User: The target is phosphoribosyltransferase.

Target sequence: MKTFTESMLNQCRKYMFSFFDYLPTKYKASARDWQVRKFVWSFKDGKCAVSAAQLVAKKIREQFGTSASDMVFVCIPASSQRKNEIRYKEFSAEVARLSGVQNGYDHITVEGERLAIHESKPGKHVNNVEVINLDKDYFKGKKVLVFDDVITRGFSYARFACHLEMLGASVLGGMFLAKTLFV

Starting minibinder: MTLFEFFVQTYNAKELIEVLEGLIPIIEAYEAEYNRKGGTDEELEEIIDKLEEIFFTGLEALEELQRRE

Backbone model:
């Protein structure tokens, strides 16, 4: 790829799948919309990791079959290591156990403290964590399936996928618990 | 005139890439502030949504301009 923008365009052409539609809280919600909101919120708090992993693993097996064992599963990290652990550690392990994907959880870490707003380092205001560490030696040559809890238009996914590919990974696409509806 | 039409009529592919490259750090700055506030600020959410719409419309326009080359 010649530029980062062109790399991001290519990420948007890849496999992308979401299980639910997430209706932002400013809109009137049906009973179904409330069920999705509650599930997403519970997932963010680590409260339904096994249930979510069953959905994700089933979809991985359906989509990739025996190729799943040749793939690494990673989640776009939460804003701190502690939040990342609560949200994704059990979930990622269960997805790997049920689908056969390689668990990439330990190869992405978040450094930094919970931010006090006015004590962020100058020039890093776009990053809500100090540093996201990607294990370059691990990801080089790997086929990677990326997961995020909620996708809007895909900017965060595309950026994360591009960074993985800069390390020598091949991103196959993304899976998302929910996609934000725009009305 | 749609934003897509504006991009295609105003820029060549190289120029549009430069515009979109400049937009990336702006979106990142708004995302950082949104997350700093706990990820619940509805005004920031709307701004981010609109900026991402512009970015992705620009990517569509870039694809069209590259096809014309």
């Amino acid at each position: 790829m010649k530029t980062f923008t062109e790399s991001m365009l290519n990420q948007c052409r890849k496999y992308m799948f979401s299980f639910f539609d997430y209706l932002p809280t400013k809109y009137k919600a049906s009973a179904r919309d409330w069920q999705v909101r509650k599930f997403v919120w519970s997932f963010k708090d680590g409260k339904c990791a096994v249930s979510a992993a069953q959905l994700v693993a089933k979809k991985i097996r359906e989509q990739f079959g025996t190729s799943a064992s040749d793939m690494v599963f990673v989640c776009i990290p939460a804003s701190s290591q502690r939040k990342n652990e609560i949200r994704y550690k059990e979930f990622s392990a269960e997805v790997a156990r049920l689908s056969g994907v390689q668990n990439g959880y330990d190869h992405i870490t978040v450094e930094g403290e919970r931010l006090a707003i006015h004590e962020s380092k100058p020039g890093k205001h776009v990053n809500n964590v100090e540093v996201i560490n990607l294990d370059k030696d691990y990801f080089k040559g790997k086929k990677v399936l990326v997961f995020d809890d909620v996708i809007t238009r895909g900017f965060s996914y595309a950026r994360f996928a591009c960074h993985l590919e800069m390390l020598g990974a091949s991103v196959l696409g993304g899976m998302f618990l929910a996609k934000t509806l725009f009305v | 005139m749609t934003l897509f039409e504006f991009f295609v009529q105003t820029y060549n592919a190289k120029e549009l890439i430069e515009v979109l490259e400049g937009l990336i750090p702006i979106i990142e700055a708004y995302e950082a502030e949104y997350n700093r506030k706990g990820g619940t600020d509805e005004e920031l959410e709307e701004i981010i949504d609109k900026l991402e719409e512009i970015f992705f419309t620009g990517l569509e326009a870039l694809e069209e301009l590259q096809r014309r080359e």

Reply: All the structures and binding outcomes discussed here are computed predictions, not measurements.

User: What do the binder swaps E31I and E63R do?

Reply: The design roughly ties with the start in silico. On binder helix 2, Ile31 keeps Glu31's contact with the target's Phe155, but gives up a hydrogen bond to Ser156 and a salt bridge to Arg159. On helix 3, Arg63 replaces a salt bridge to the target's Arg13 with a contact between like charges. These glutamates seem dispensable here, though the start remains the running best.

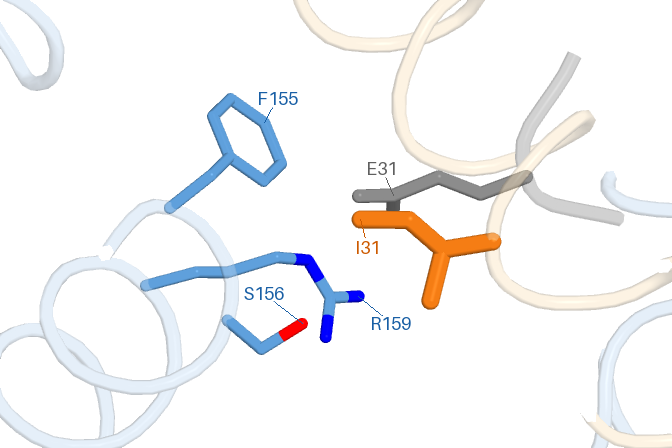
E31I beside target Phe155, Ser156 and Arg159, with the old side chain gray, the new one orange and target residues blue. Only one of the repeated predictions is pictured each time, with dashes for its possible hydrogen bonds; the description keeps to bonds found in a majority of the models.

User: How about L20I with E52Q?

Reply: It performs about the same in silico, so neither swap is kept. Ile20, on helix 2, rests against the target's Thr5 as leucine does. On helix 3, neutral Gln52 retains contact with the target's Phe155 but loses Glu52's hydrogen bond to Thr152 and its contact with Arg153, apparently at little cost.

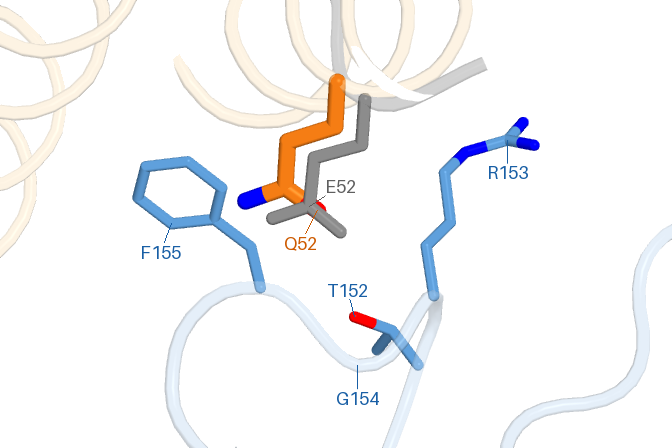
E52Q with target Thr152, Arg153, Gly154 and Phe155.

User: And L20F, R36S and E45R together?

Reply: This design underperforms the start in silico. The bulkier Phe20 only grazes the target's Thr5, and short Ser36, on helix 2, loses arginine's contact with Ile117. Arg45, on helix 3, gains hydrogen bonds to the target's Thr152 and Thr180, but the binder shifts and its Ile17 leaves Thr3 and Glu6. Loosening that end of the interface may outweigh the new bonds.

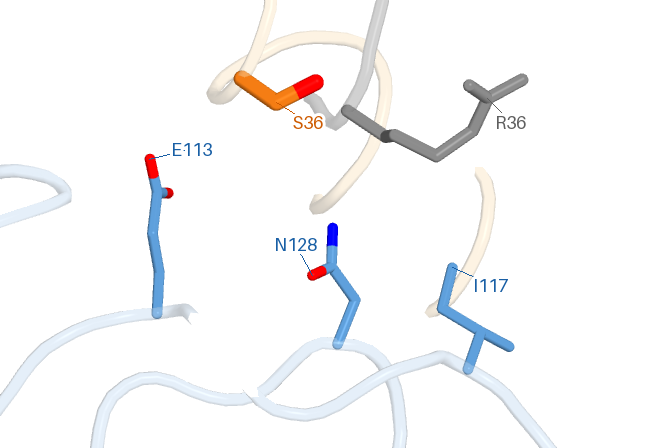
R36S with target Glu113, Ile117 and Asn128.

User: What comes of N35H and E53D?

Reply: The design is about level with the start in silico and is not kept. On helix 2, Asn35 has no stable partner, and His35 merely brushes the target's Ser79, Lys83 and Arg114. On helix 3, the shorter Asp53 adds a salt bridge to Glu53's contact with the target's Arg153. The charges match, yet no net gain follows.

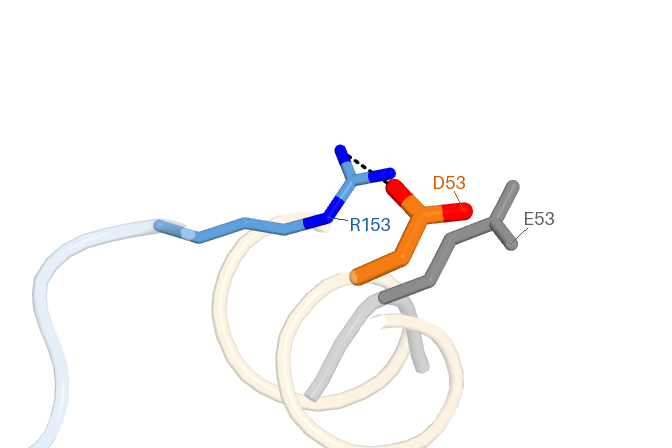
E53D next to target Arg153.

User: What happens with L20E, E21M and E33L?

Reply: In silico, it underperforms the start by a wide margin. The binder cannot be placed reliably, so only the old contacts offer clues. Leu20 lies against the target's Thr5, Glu21 hydrogen-bonds to that residue, including its backbone, and Glu33, further along helix 2, has no lasting partner. Putting a charge at 20 while removing the carboxylate at 21 plausibly disrupts the hold on Thr5.

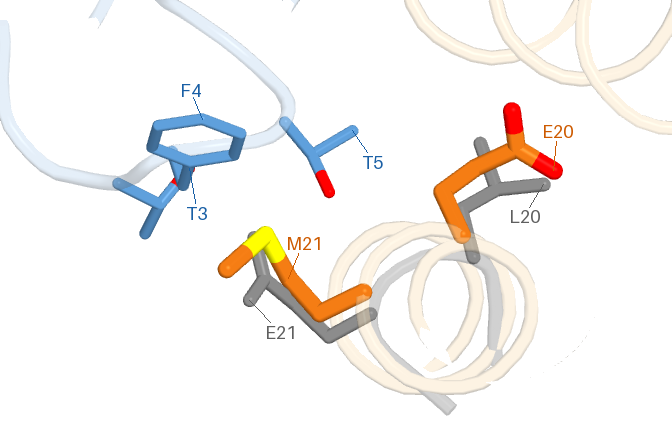
E21M and L20E laid onto the earlier design's pose, with target Thr3, Phe4 and Thr5.

User: What about I27A with E46K?

Reply: This pair also heavily underperforms in silico, with no dependable binding pose. Ile27, on helix 2, covers part of the target's Phe155, which alanine is probably too small to do. Glu46, on helix 3, forms a salt bridge with the target's Lys26, which lysine would be expected to repel. Either change could be responsible.

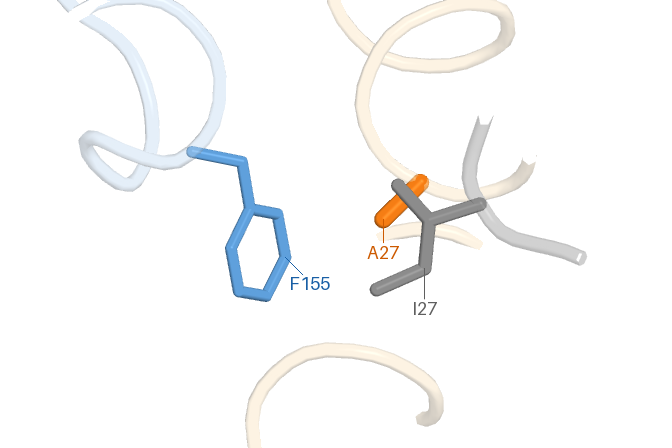
I27A beside target Phe155.

User: How do I27F and F56Y fare?

Reply: They underperform the start severely in silico, again leaving the pose uncertain. In the start, Phe56 on helix 3 nestles against the target's Cys12, Arg153, Gly154 and Phe155, with Ile27 also meeting Phe155. A ring at 27 and an added hydroxyl at 56 may crowd this patch, though their effects cannot be separated.

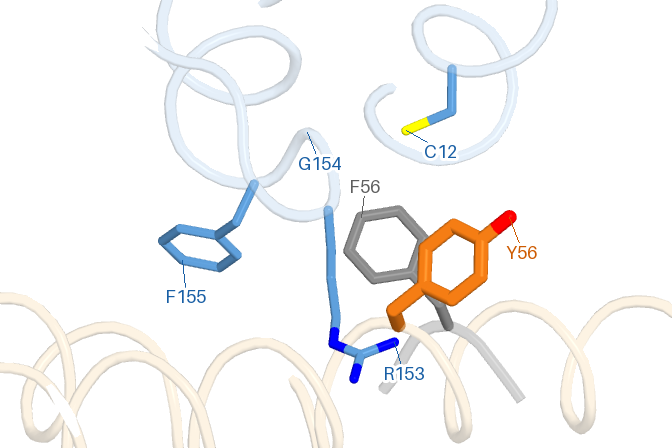
F56Y among target Cys12, Arg153, Gly154 and Phe155.

User: And Q9E with G39R?

Reply: This design outperforms the start in silico and becomes the running best, carrying both swaps forward. Position 9, on helix 1, has no consistent target contact before or after. In the loop between helices 2 and 3, Arg39 reaches where glycine cannot, forming salt bridges with the target's Asp148 and Asp149. Nearby, binder Glu42 and Glu45 gain hydrogen bonds to Tyr22 and Thr180, although Glu31 loses its bridge to Arg159. Pairing arginine with the acidic patch is the likelier cause, but it is not tested alone.

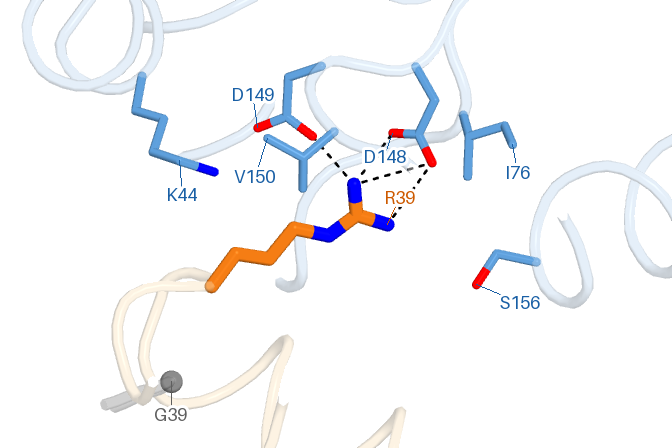
G39R with target Lys44, Asp148, Asp149 and Val150.

User: What do E31K, R39D and E63V do on that background?

Reply: The result underperforms the running best in silico. Lys31 keeps glutamate's contacts with the target's Phe155 and Ser156. Asp39 finds a salt bridge to the target's Lys44, but forfeits arginine's bridges and sets a negative charge near Asp149. Val63 cannot form glutamate's bridge to Arg13. Since replacing the glutamates at 31 and 63 is tolerated earlier, the charge reversal at 39 is the main suspect.

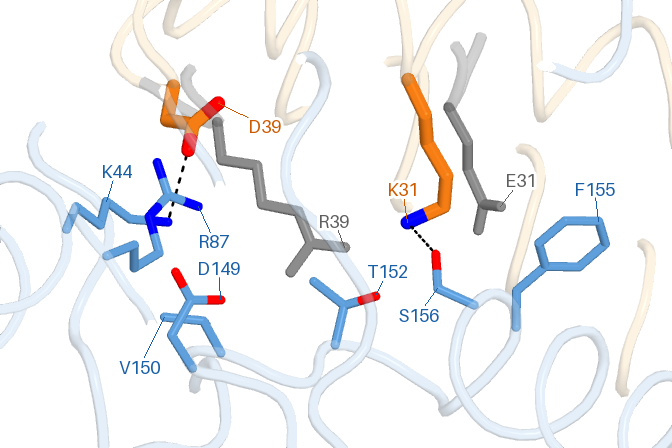
R39D and E31K with target Lys44, Asp149, Phe155 and Ser156.

User: How about I27F, F56S and Q66N?

Reply: It underperforms the running best drastically in silico, and no trustworthy pose emerges. Serine would leave much of Phe56's space by the target's Phe155 empty, and Asn66, on helix 3, may be too short for Gln66's hydrogen bond to the target's Glu6. I27F also appears in an earlier design that loses its pose, so position 56 need not be the cause.

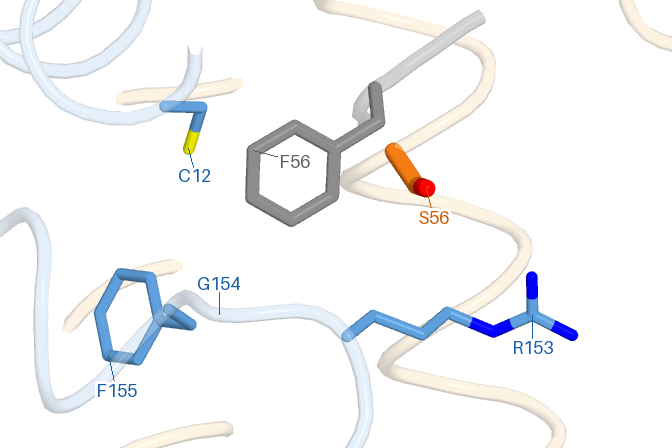
F56S with target Cys12, Arg153, Gly154 and Phe155.

User: What about R39Q, I48V and F56W?

Reply: In silico, this one underperforms the running best. Gln39 trades the bridges to the target's aspartates for hydrogen bonds to Tyr22 and Lys44. Val48, on helix 3, skims the target's Thr152 as isoleucine does. Trp56 extends phenylalanine's reach to the target's Met8, Leu9 and Ala158 and hydrogen-bonds to the Arg153 backbone. However, the binder moves, and its Ile17 and Leu20 lose their hold on Thr3, Glu6 and Thr5. The larger ring may gain local contact at the expense of overall fit.

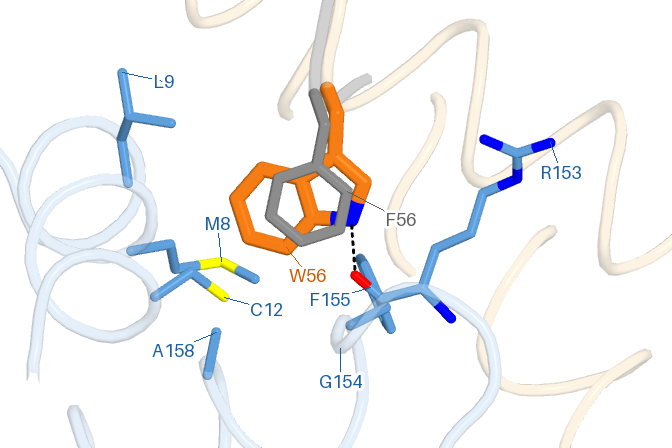
F56W amid target Met8, Leu9, Cys12, Arg153, Phe155 and Ala158.

User: What comes of E21D, T40N and F56M?

Reply: The design outperforms the running best by a wide margin in silico and takes its place, with all three swaps kept. The shorter Asp21 preserves hydrogen bonding to the target's Thr5 and adds a bond through its own backbone. Loop position 40 has no steady partner either way. Met56 leaves the target's Cys12 but stays against Arg153, Gly154 and Phe155. As the binder resettles, its Glu31 regains the bridge to Arg159 and Leu62 meets Leu9, while Ile24 and Glu28 leave Phe155. A compact acid and a flexible methionine may let the helices seat better, but no swap can be credited alone.

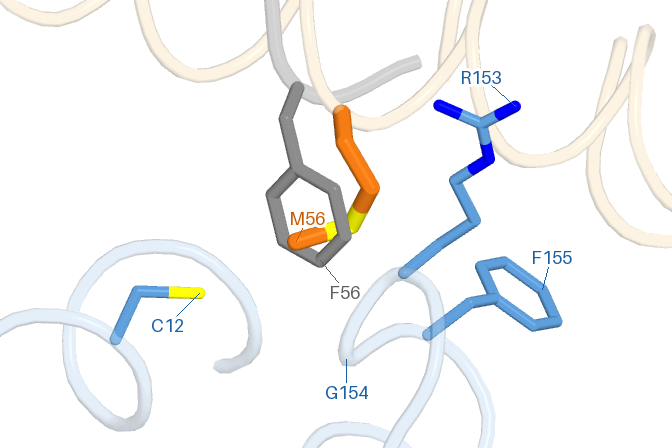
F56M against target Cys12, Arg153, Gly154 and Phe155.

User: And I17V, I27R and M56I?

Reply: Together they underperform the new running best sharply in silico. Val17, on helix 2, keeps isoleucine's contacts with the target's Thr3 and Glu6. Arg27 still touches the target's Phe155 but brings positive charge close to Arg159. Branched Ile56 retains only Arg153, losing methionine's contacts with Gly154 and Phe155. Repulsion and poorer packing around Phe155 probably both contribute.

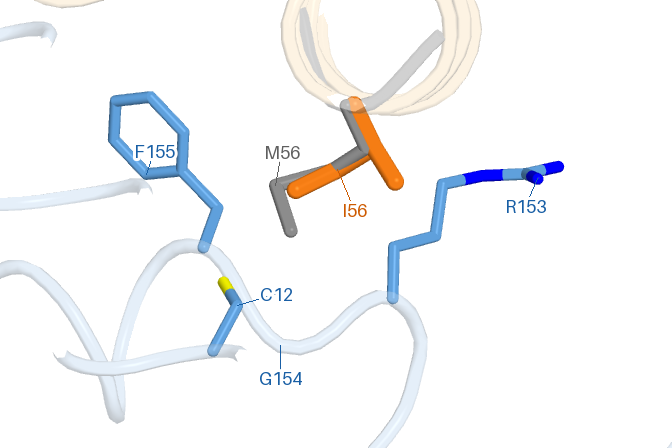
M56I with target Cys12, Arg153, Gly154 and Phe155.

User: How does I24T with E28K fare?

Reply: It underperforms the running best in silico. On helix 2, Thr24 still meets the target's Phe4, though with less nonpolar surface than isoleucine. Lys28 loses glutamate's salt bridge to the target's Arg159 and finds no stable replacement. The pose shifts, and binder Asp49 loses its bridge to Arg153. Positive charge seems ill suited to this arginine-bearing surface.

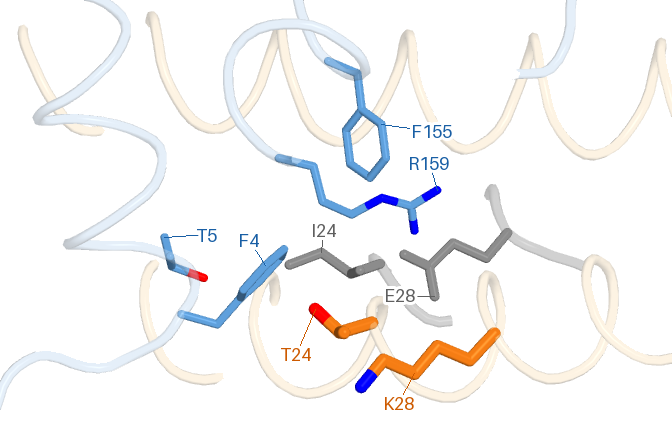
I24T and E28K with target Phe4, Thr5, Phe155 and Arg159.

User: What happens with R36E and L59S?

Reply: This pair greatly underperforms the running best in silico. Position 36 now has no persistent target contact with either side chain. Leu59, on helix 3, sits against the target's Met8 and Leu9, whereas small, polar Ser59 hardly reaches Leu9. Lost hydrophobic packing is the most likely explanation.

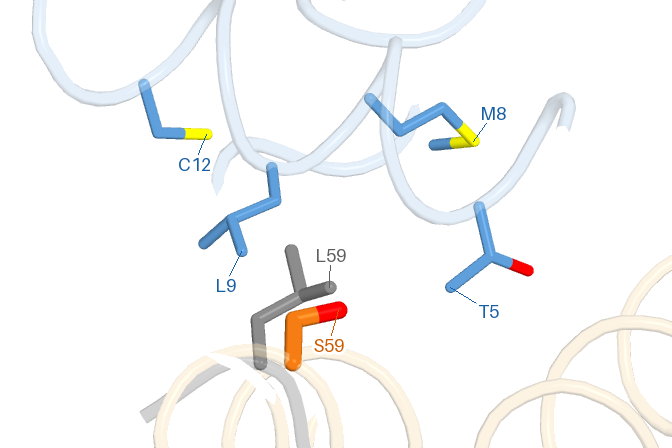
L59S facing target Thr5, Met8, Leu9 and Cys12.

User: What about D21E, E28I and N35F?

Reply: The design underperforms the running best in silico. Glu21 keeps aspartate's hydrogen bonding to the target's Thr5 and also reaches Thr3 and the Phe4 backbone. Ile28 touches the target's Arg159 but cannot form a salt bridge. Phe35, like asparagine, stays at the fringe near the target's Glu130. Losing the acid at 28 would fit the earlier E28K result, although neither design isolates it.

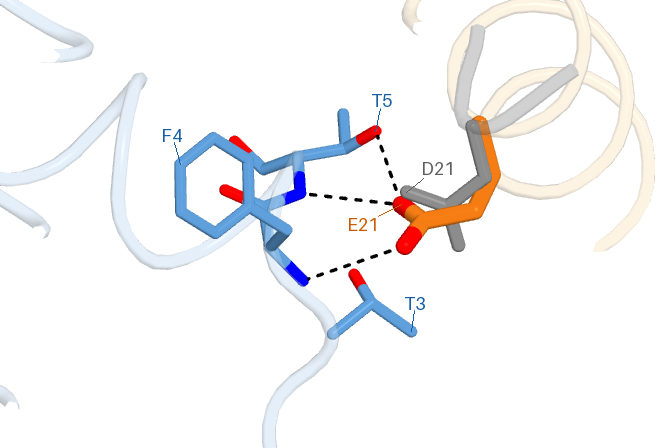
D21E beside target Thr3, Phe4 and Thr5.

User: Which design is best overall, and what does this target want?

Reply: The best carries Q9E, E21D, G39R, T40N and F56M. It far outperforms the start in silico, with a confidently predicted interface.

Final sequence: MTLFEFFVETYNAKELIEVLDGLIPIIEAYEAEYNRKGRNDEELEEIIDKLEEIFMTGLEALEELQRRE

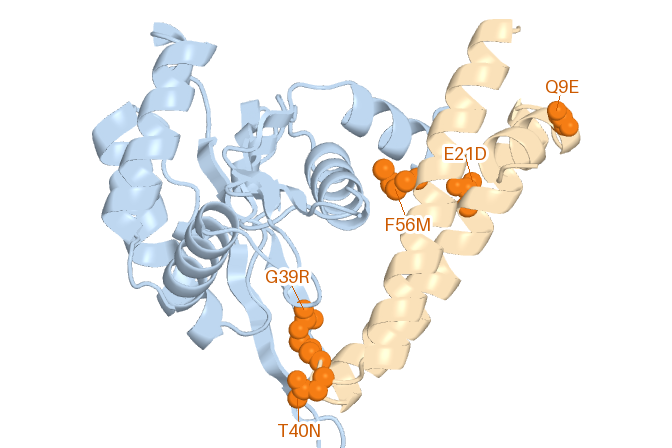
The whole final complex, with the target pale blue, the binder pale orange and side chains that differ from the start as orange spheres.

The predictions favor a nonpolar core on binder helices 2 and 3. Ile27, Phe55 and Met56 gather around the target's Phe155, while Phe55, Leu59 and Leu62 cover Met8 and Leu9. Medium-sized hydrophobic side chains appear to suit 27 and 59, and flexible methionine features at 56 in the best design. Near the start of the target chain, binder Ile17, Leu20 and Ile24 supply packing, and a short acid at 21 hydrogen-bonds to Thr5.

Around that core, the predictions favor acids facing the target's arginines: Glu28 and Glu31 at Arg159, Asp49 and Glu53 at Arg153, and Glu63 at Arg13. Positions 31 and 63 seem more forgiving than 28. Arginine looks preferable at 39, although its bridges to the target's aspartates are not among the final design's steady contacts.

The changes to avoid, all inferred from combined swaps, are positive charge at 27 or 28, alanine or an aromatic ring at 27, a small polar residue at 59, and loss of the hold on Thr5. At 56, designs with serine, isoleucine, tyrosine or tryptophan all underperform in silico, so the predictions seem to favor fit over sheer contact area.